# Mutating a minibinder against a GST N-terminal domain-containing protein

The target was a GST N-terminal domain-containing protein from Alphaproteobacteria.

Target sequence: MTETPFAPVLFLKAGCPFCMKVRLFLLEAGQLDGVVLREFAPGTEEETEIRGLLGPVVETVTFPAAELTPGSFTTESDAIVAHFAARAGVEPAALPTYQSYLNGVFKNLGALYRENMDLKKRLPPA

Starting minibinder: GMSLAEQAREHRRMIRLMRRERRRLLRRLAGLPEQEDDEDDEDAITDEEFDVLMENLFGDEMNR

In silico complex, binder last:
């Protein structure tokens, strides 16, 4: 059987903190060179193309998304990280740069977003 | 796309914008007058632009 190695495909939305989480993990775990990156900016033709590709194969199109094995598509950033962590034999908790992002900027962004959404719900409708 | 360094700078800017929005929301809840933003801030953004930015960057995963 002729060998045609599969490379996982990672679909990333530019500027998205959850996409940055996966990208940073892959870099620090030495896994980034082994994936094909399809990155898009919101509002572009590339976004439309990628959402069209994913729509038939995932229940809800969210980013990051990944084809981790041939024909098998996964969303949820933690699930994607877990897949590559298992493949690399790496503990995500042991990666200092990744953990610094999670506990710093990423945590701050998430907390602020949730708090702002909660505050908006308490205000009268415009 | 954006380099990792560029994304880090954009995330720090987003934190500043979100803190500004939090202050505005807290003042509105308290019934206080709206404060004007610093006009010489290069981070100046309209409310509509801010809402689009938040939806584009968080709406997919934070809403599911």
């Amino acid at each position: 059987m002729t060998e045609t190695p599969f490379a996982p495909v990672l679909f990333l939305k530019a500027g998205c903190p959850f996409c940055m989480k996966v990208r940073l993990f892959l870099l620090e775990a030495g896994q980034l060179d082994g994936v094909v990156l399809r990155e898009f900016a919101p509002g572009t033709e590339e976004e439309t193309e990628i959402r069209g590709l994913l729509g038939p194969v995932v229940e809800t199109v969210t980013f990051p998304a990944a084809e981790l094995t041939p024909g098998s598509f996964t969303t949820e950033s933690d699930a994607i990280v877990a897949h590559f962590a298992a493949r690399a034999g790496v503990e995500p908790a042991a990666l200092p740069t990744y953990q610094s992002y999670l506990n710093g900027v990423f945590k701050n962004l998430g907390a602020l977003y949730r708090e702002n959404m909660d505050l908006k719900k308490r205000l009268p409708p415009a | 796309g954006m380099s990792l360094a560029e994304q880090a700078r954009e995330h720090r800017r987003m934190i500043r914008l979100m803190r500004r929005e939090r202050r505005r929301l807290l003042r509105r809840l308290a019934g206080l007058p709206e404060q004007e933003d610093d006009e010489d801030d290069e981070d100046a953004i309209t409310d509509e632009e801010f809402d689009v930015l938040m939806e584009n960057l968080f709406g997919d995963e934070m809403n599911r």

Nothing here was measured; every structure and outcome is a computed prediction.

## L4F

Binder L4, in the first helix, lay against target M20 and R23. Compared with the starting design, the mutant showed no real change in predicted affinity and was not kept. The ring held on to target M20 but traded R23 for L24 and L27, apparently an even exchange.

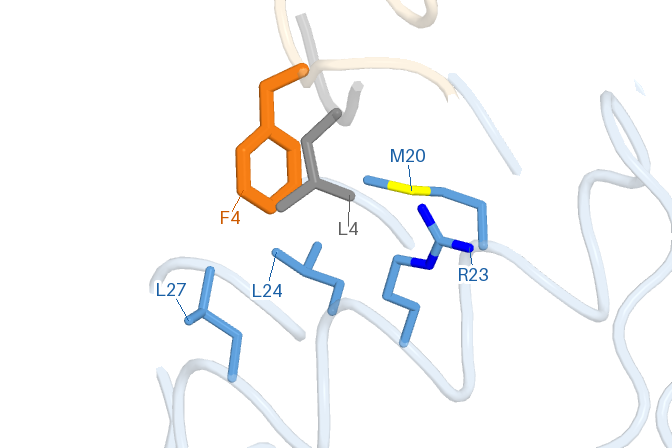
L4F, with the old side chain gray, the new one orange, and target M20, R23, L24 and L27 blue. Dashes in these pictures mark polar contacts in a single prediction; some don't hold up in repeat predictions, and the text doesn't count them.

## F58M

In the second helix, binder F58 sat among target P17, L109 and Y113. The modelled interaction benefited, and this mutant became the working design. Methionine kept those partners and added target F18, while nearby binder D60 gained a hydrogen bond to the target's F63 backbone. A flexible chain probably fitted this hydrophobic patch better than a rigid ring.

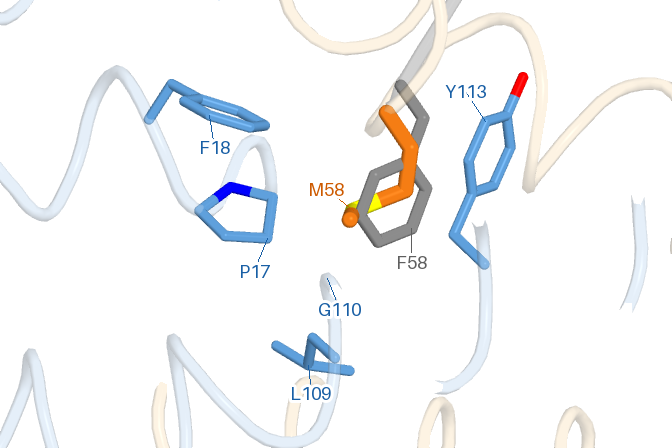
F58M among target P17, F18, L109 and Y113.

## E61Y

Binder E61 rested on target F18 and hydrogen-bonded to S77, including its backbone. With tyrosine, the predicted result was a loss of binding relative to the working design. The ring left target S77 for G110 and Y113 and still touched F18, which binder M58 and M62 no longer reached. It seems to have sacrificed a polar anchor and crowded its neighbours.

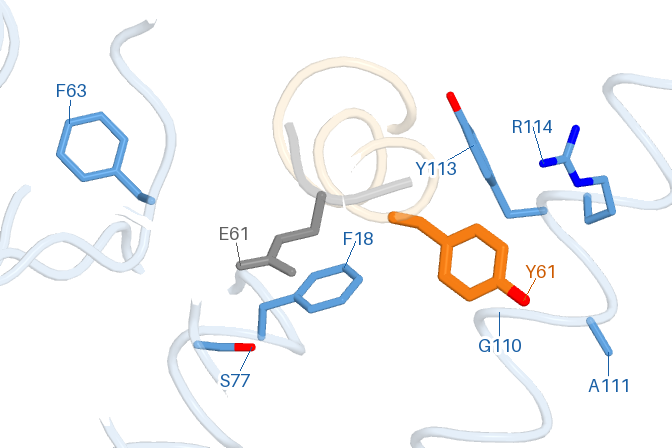
E61Y with target F18, S77, G110 and Y113.

## I15M

Binder I15 touched target N108, L109 and L112. In the prediction, the mutant performed on par with the working design and was set aside. Methionine preserved these contacts and also reached target V105, suggesting that either hydrophobic chain covered this helix face adequately.

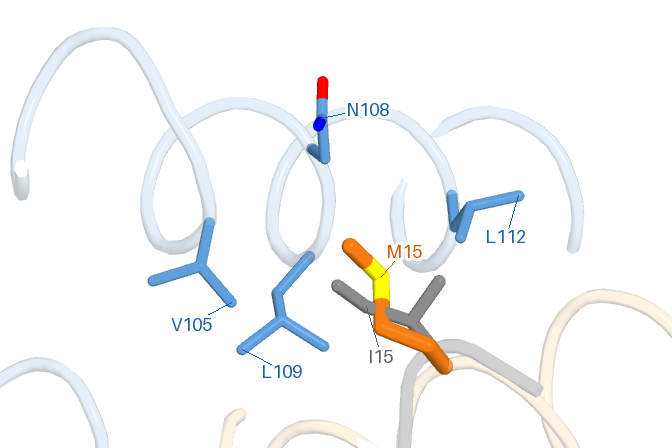
I15M beside target V105, N108, L109 and L112.

## E61D

This mutation shortened the binder glutamate that met target F18 and S77. After E61D, the binder was expected to show a large loss in affinity. Aspartate gave up both partners and hydrogen-bonded to the target's F63 backbone instead. Since the charge was unchanged, glutamate's reach was probably what mattered.

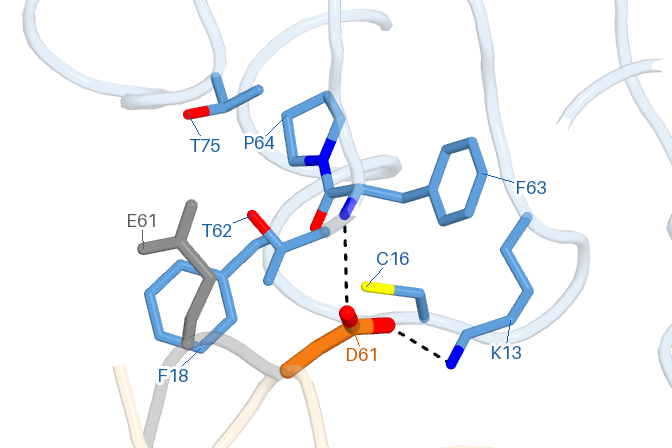
E61D near target F18, T62 and F63.

## L25Q

Binder L25 nestled among target N116, L119, K120 and L123. With glutamine there, modelled binding dropped sharply. The mutant could not be placed reliably, so its contacts are unknown; a polar amide was plausibly a poor partner for the target's leucines.

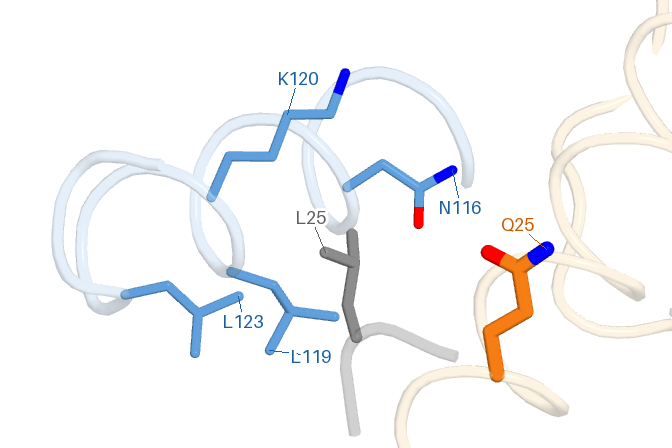
L25Q laid onto the earlier design's pose, with target N116, L119, K120 and L123.

## M62E

Binder M62 contacted target F18, G110, Y113 and R114. Compared with the working design, the binder carrying M62E showed a large loss of predicted affinity. Glutamate found no lasting partner, and binder M58 came away from target F18 and L109. The largely nonpolar site probably could not repay the cost of burying a charge, even with target R114 nearby.

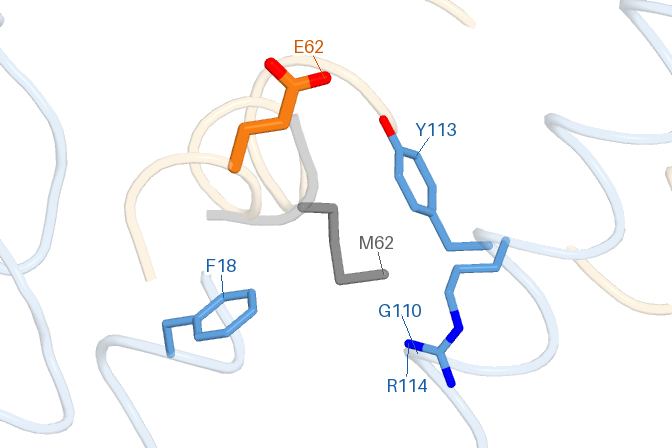
M62E with target F18, G110, Y113 and R114.

## R22Y

Binder R22 lay along target L112 and formed a salt bridge with E115. The computed interaction suffered badly. The binder shifted, placing Y22 against target P17, M20, Y101, V105 and L109, with a hydrogen bond to the C16 backbone. Losing the salt bridge while adding a ring may have drawn the first helix out of register.

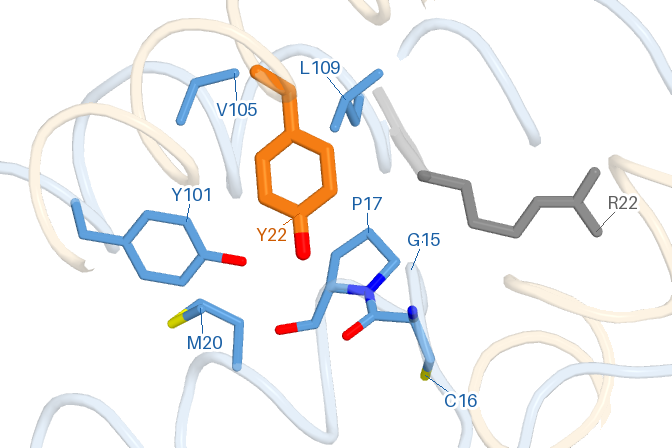
R22Y with the old binder laid onto the new pose, near target C16, P17, M20 and Y101.

## E55Q

Binder E55 hydrogen-bonded to target Y113. For binding, the predicted result was parity with the working design, which stayed as it was. Glutamine only grazed the tyrosine, so neither that bond nor the charge appeared to contribute much.

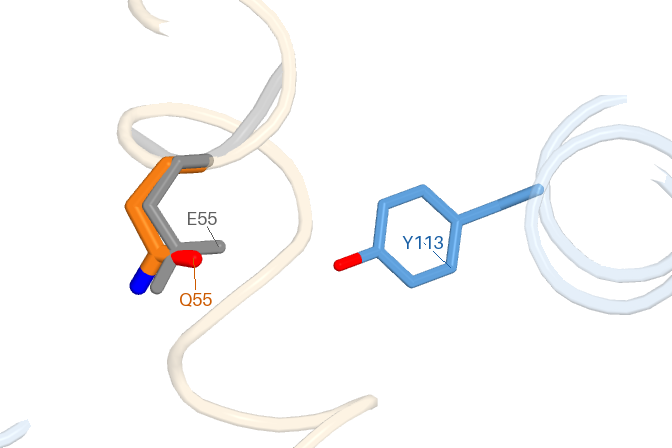
E55Q beside target Y113.

## R22K

Here lysine replaced the binder arginine that met target L112 and E115. The mutant was predicted to perform about as well as the working design, and arginine stayed. Lysine lost the packing but kept the salt bridge to target E115. Taken with R22Y, this pointed to positive charge as the useful feature.

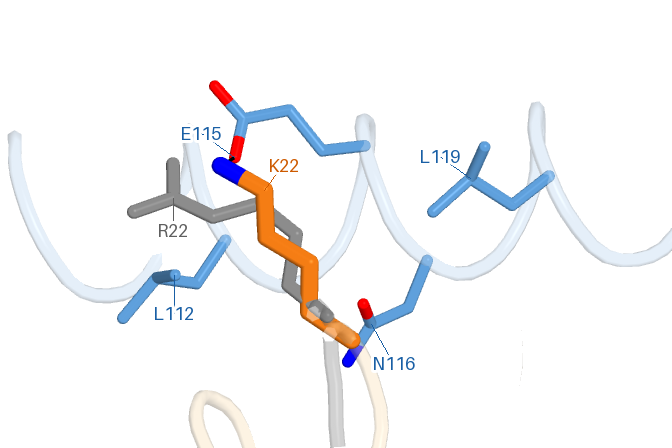
R22K with target L112, E115, N116 and L119.

## M58Y

Binder M58 was tucked against target P17, F18, L109 and Y113. After M58Y, expected affinity fell far below that of the working design. Tyrosine nevertheless kept all those partners and hydrogen-bonded to the backbone of target L109 and G110, so its own contacts did not explain the loss. Binder M2, H11 and M14 each lost some packing, hinting that the bulky, polar-tipped ring disturbed the wider fit.

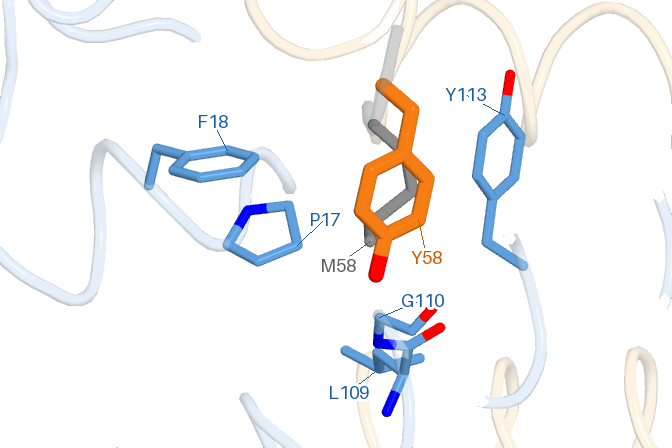
M58Y among target P17, F18, L109, G110 and Y113.

## E21Q

Binder E21, in the first helix, leaned on target N116. With glutamine, modelled binding rose, and the mutation joined F58M in the working design. Q21 still touched target N116, which gained contact with binder F50 and a hydrogen bond from the binder's R22 backbone, though it lost binder L25. A neutral amide may have been easier than a carboxylate to enclose beside this asparagine.

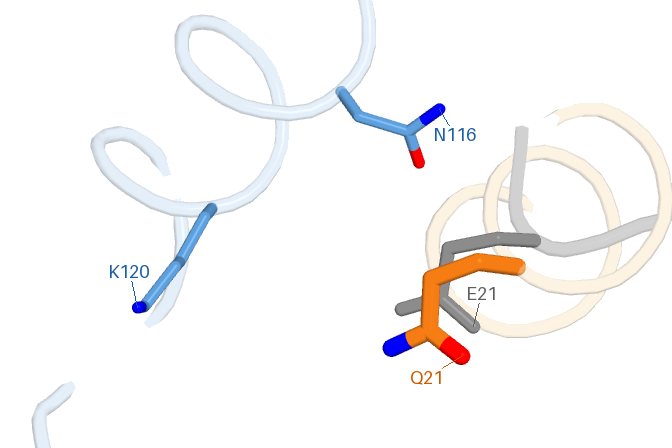
E21Q beside target N116 and K120.

## M62R

This mutation put a positive charge where binder M62 met target F18, G110, Y113 and R114. Relative to the working design, the mutant lost predicted affinity. Arginine left that patch and settled against target T62. As glutamate had also fared poorly, the site most likely preferred an uncharged, hydrophobic chain.

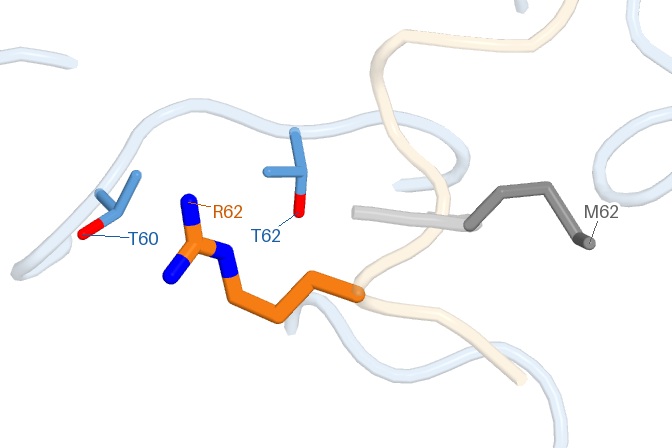
M62R with the old binder laid onto the new pose, near target T60 and T62.

## I15R

In the working design, binder I15 now rested on target L109 and L112. With arginine, the predicted interaction suffered greatly. No dependable binding arrangement emerged, but a long, charged chain would presumably sit poorly against those leucines.

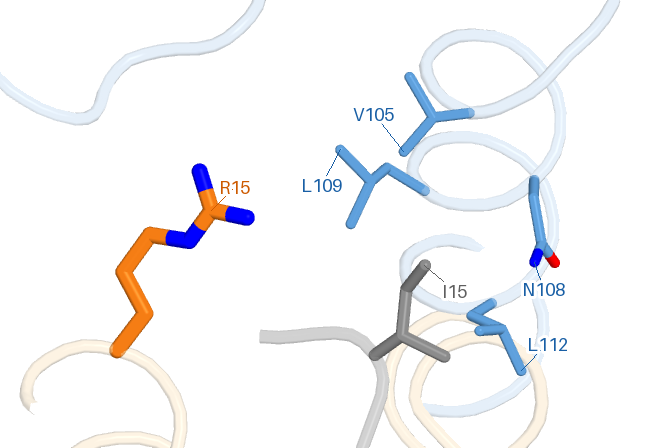
I15R laid onto the earlier design's pose, with target V105, N108, L109 and L112.

## I15E

Glutamate next replaced the same binder isoleucine on target L109 and L112. The computed result was a large loss of binding relative to the working design. Again the placement was too uncertain to read contacts from. With methionine tolerated and both charges penalized, hydrophobicity seemed to matter more here than exact shape.

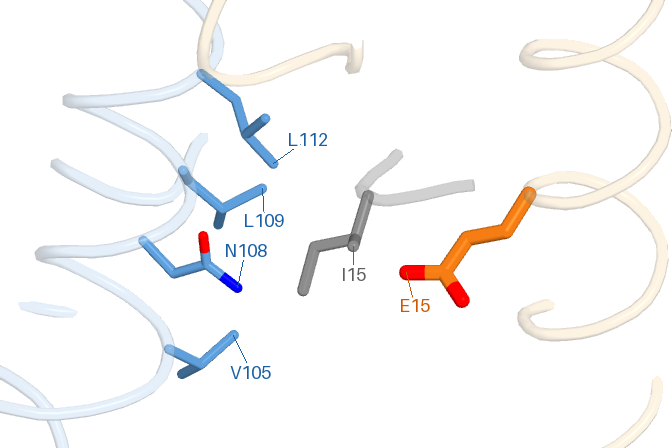
I15E laid onto the earlier design's pose, with target V105, N108, L109 and L112.

## D60T

Binder D60 formed a salt bridge with target K13, touched T62 and hydrogen-bonded to the F63 backbone. The mutant performed worse than the working design in the prediction. Threonine kept only the contact with target T62, and binder R64 lost its hydrogen bonds to target T62 and T75. The carboxylate probably helped pin down the binder's C-terminal end.

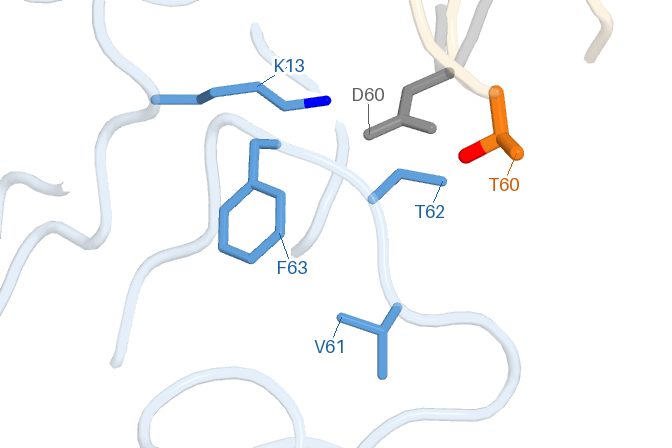
D60T with target K13, T62 and F63.

## L57V

Binder L57 lay over target G15. With valine, modelled binding held steady, and leucine was retained. V57 still covered target G15 and made a backbone hydrogen bond to K13, while binder R64 lost its bond to target T75. The smaller hydrophobic chain apparently sufficed.

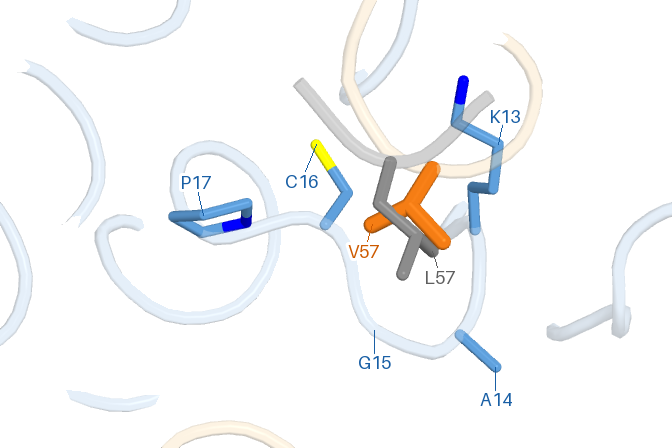
L57V near target K13, A14 and G15.

## The design carrying E21Q and F58M

The best design overall combined E21Q and F58M. It was predicted to bind far better than the starting design, and its interface was modelled with confidence.

Final sequence: GMSLAEQAREHRRMIRLMRRQRRRLLRRLAGLPEQEDDEDDEDAITDEEFDVLMENLMGDEMNR

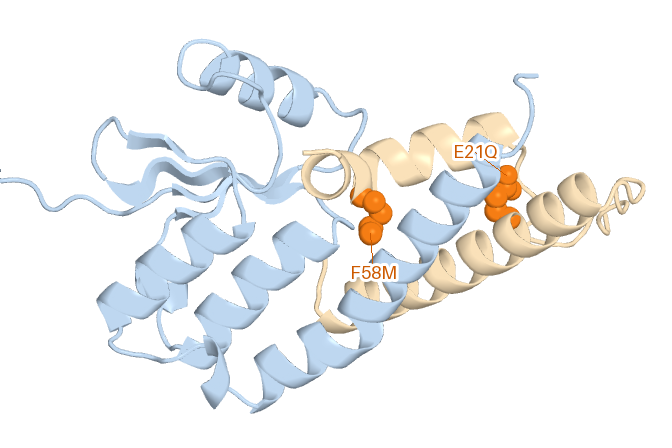
The final complex, with the target pale blue, the binder pale orange, and the E21Q and F58M side chains as orange spheres.

## What this target wants from a binder

Along the binder's first helix, the predictions favored hydrophobic side chains facing the target's leucines: isoleucine or methionine at 15, against target L109 and L112, and leucine at 25, against target L119 and L123. Between them, they favored glutamine over glutamate at 21, beside target N116, and arginine or lysine at 22 to pair with target E115.

On the second helix, they favored methionines at 58 and 62 for the patch around target F18 and Y113. The polar anchors were aspartate at 60, for target K13 and the F63 backbone, and glutamate at 61, long enough to reach target S77. Binder positions 4, 55 and 57 tolerated the conservative mutations tried without gaining from them.

The predictions argued against charges at binder positions 15 and 62, glutamine at 25, aromatic rings at 22, 58 and 61, threonine at 60 and a shorter acid at 61. Extra contacts alone were a poor guide: tyrosine at 58 added hydrogen bonds, yet was predicted to bind far more weakly than methionine.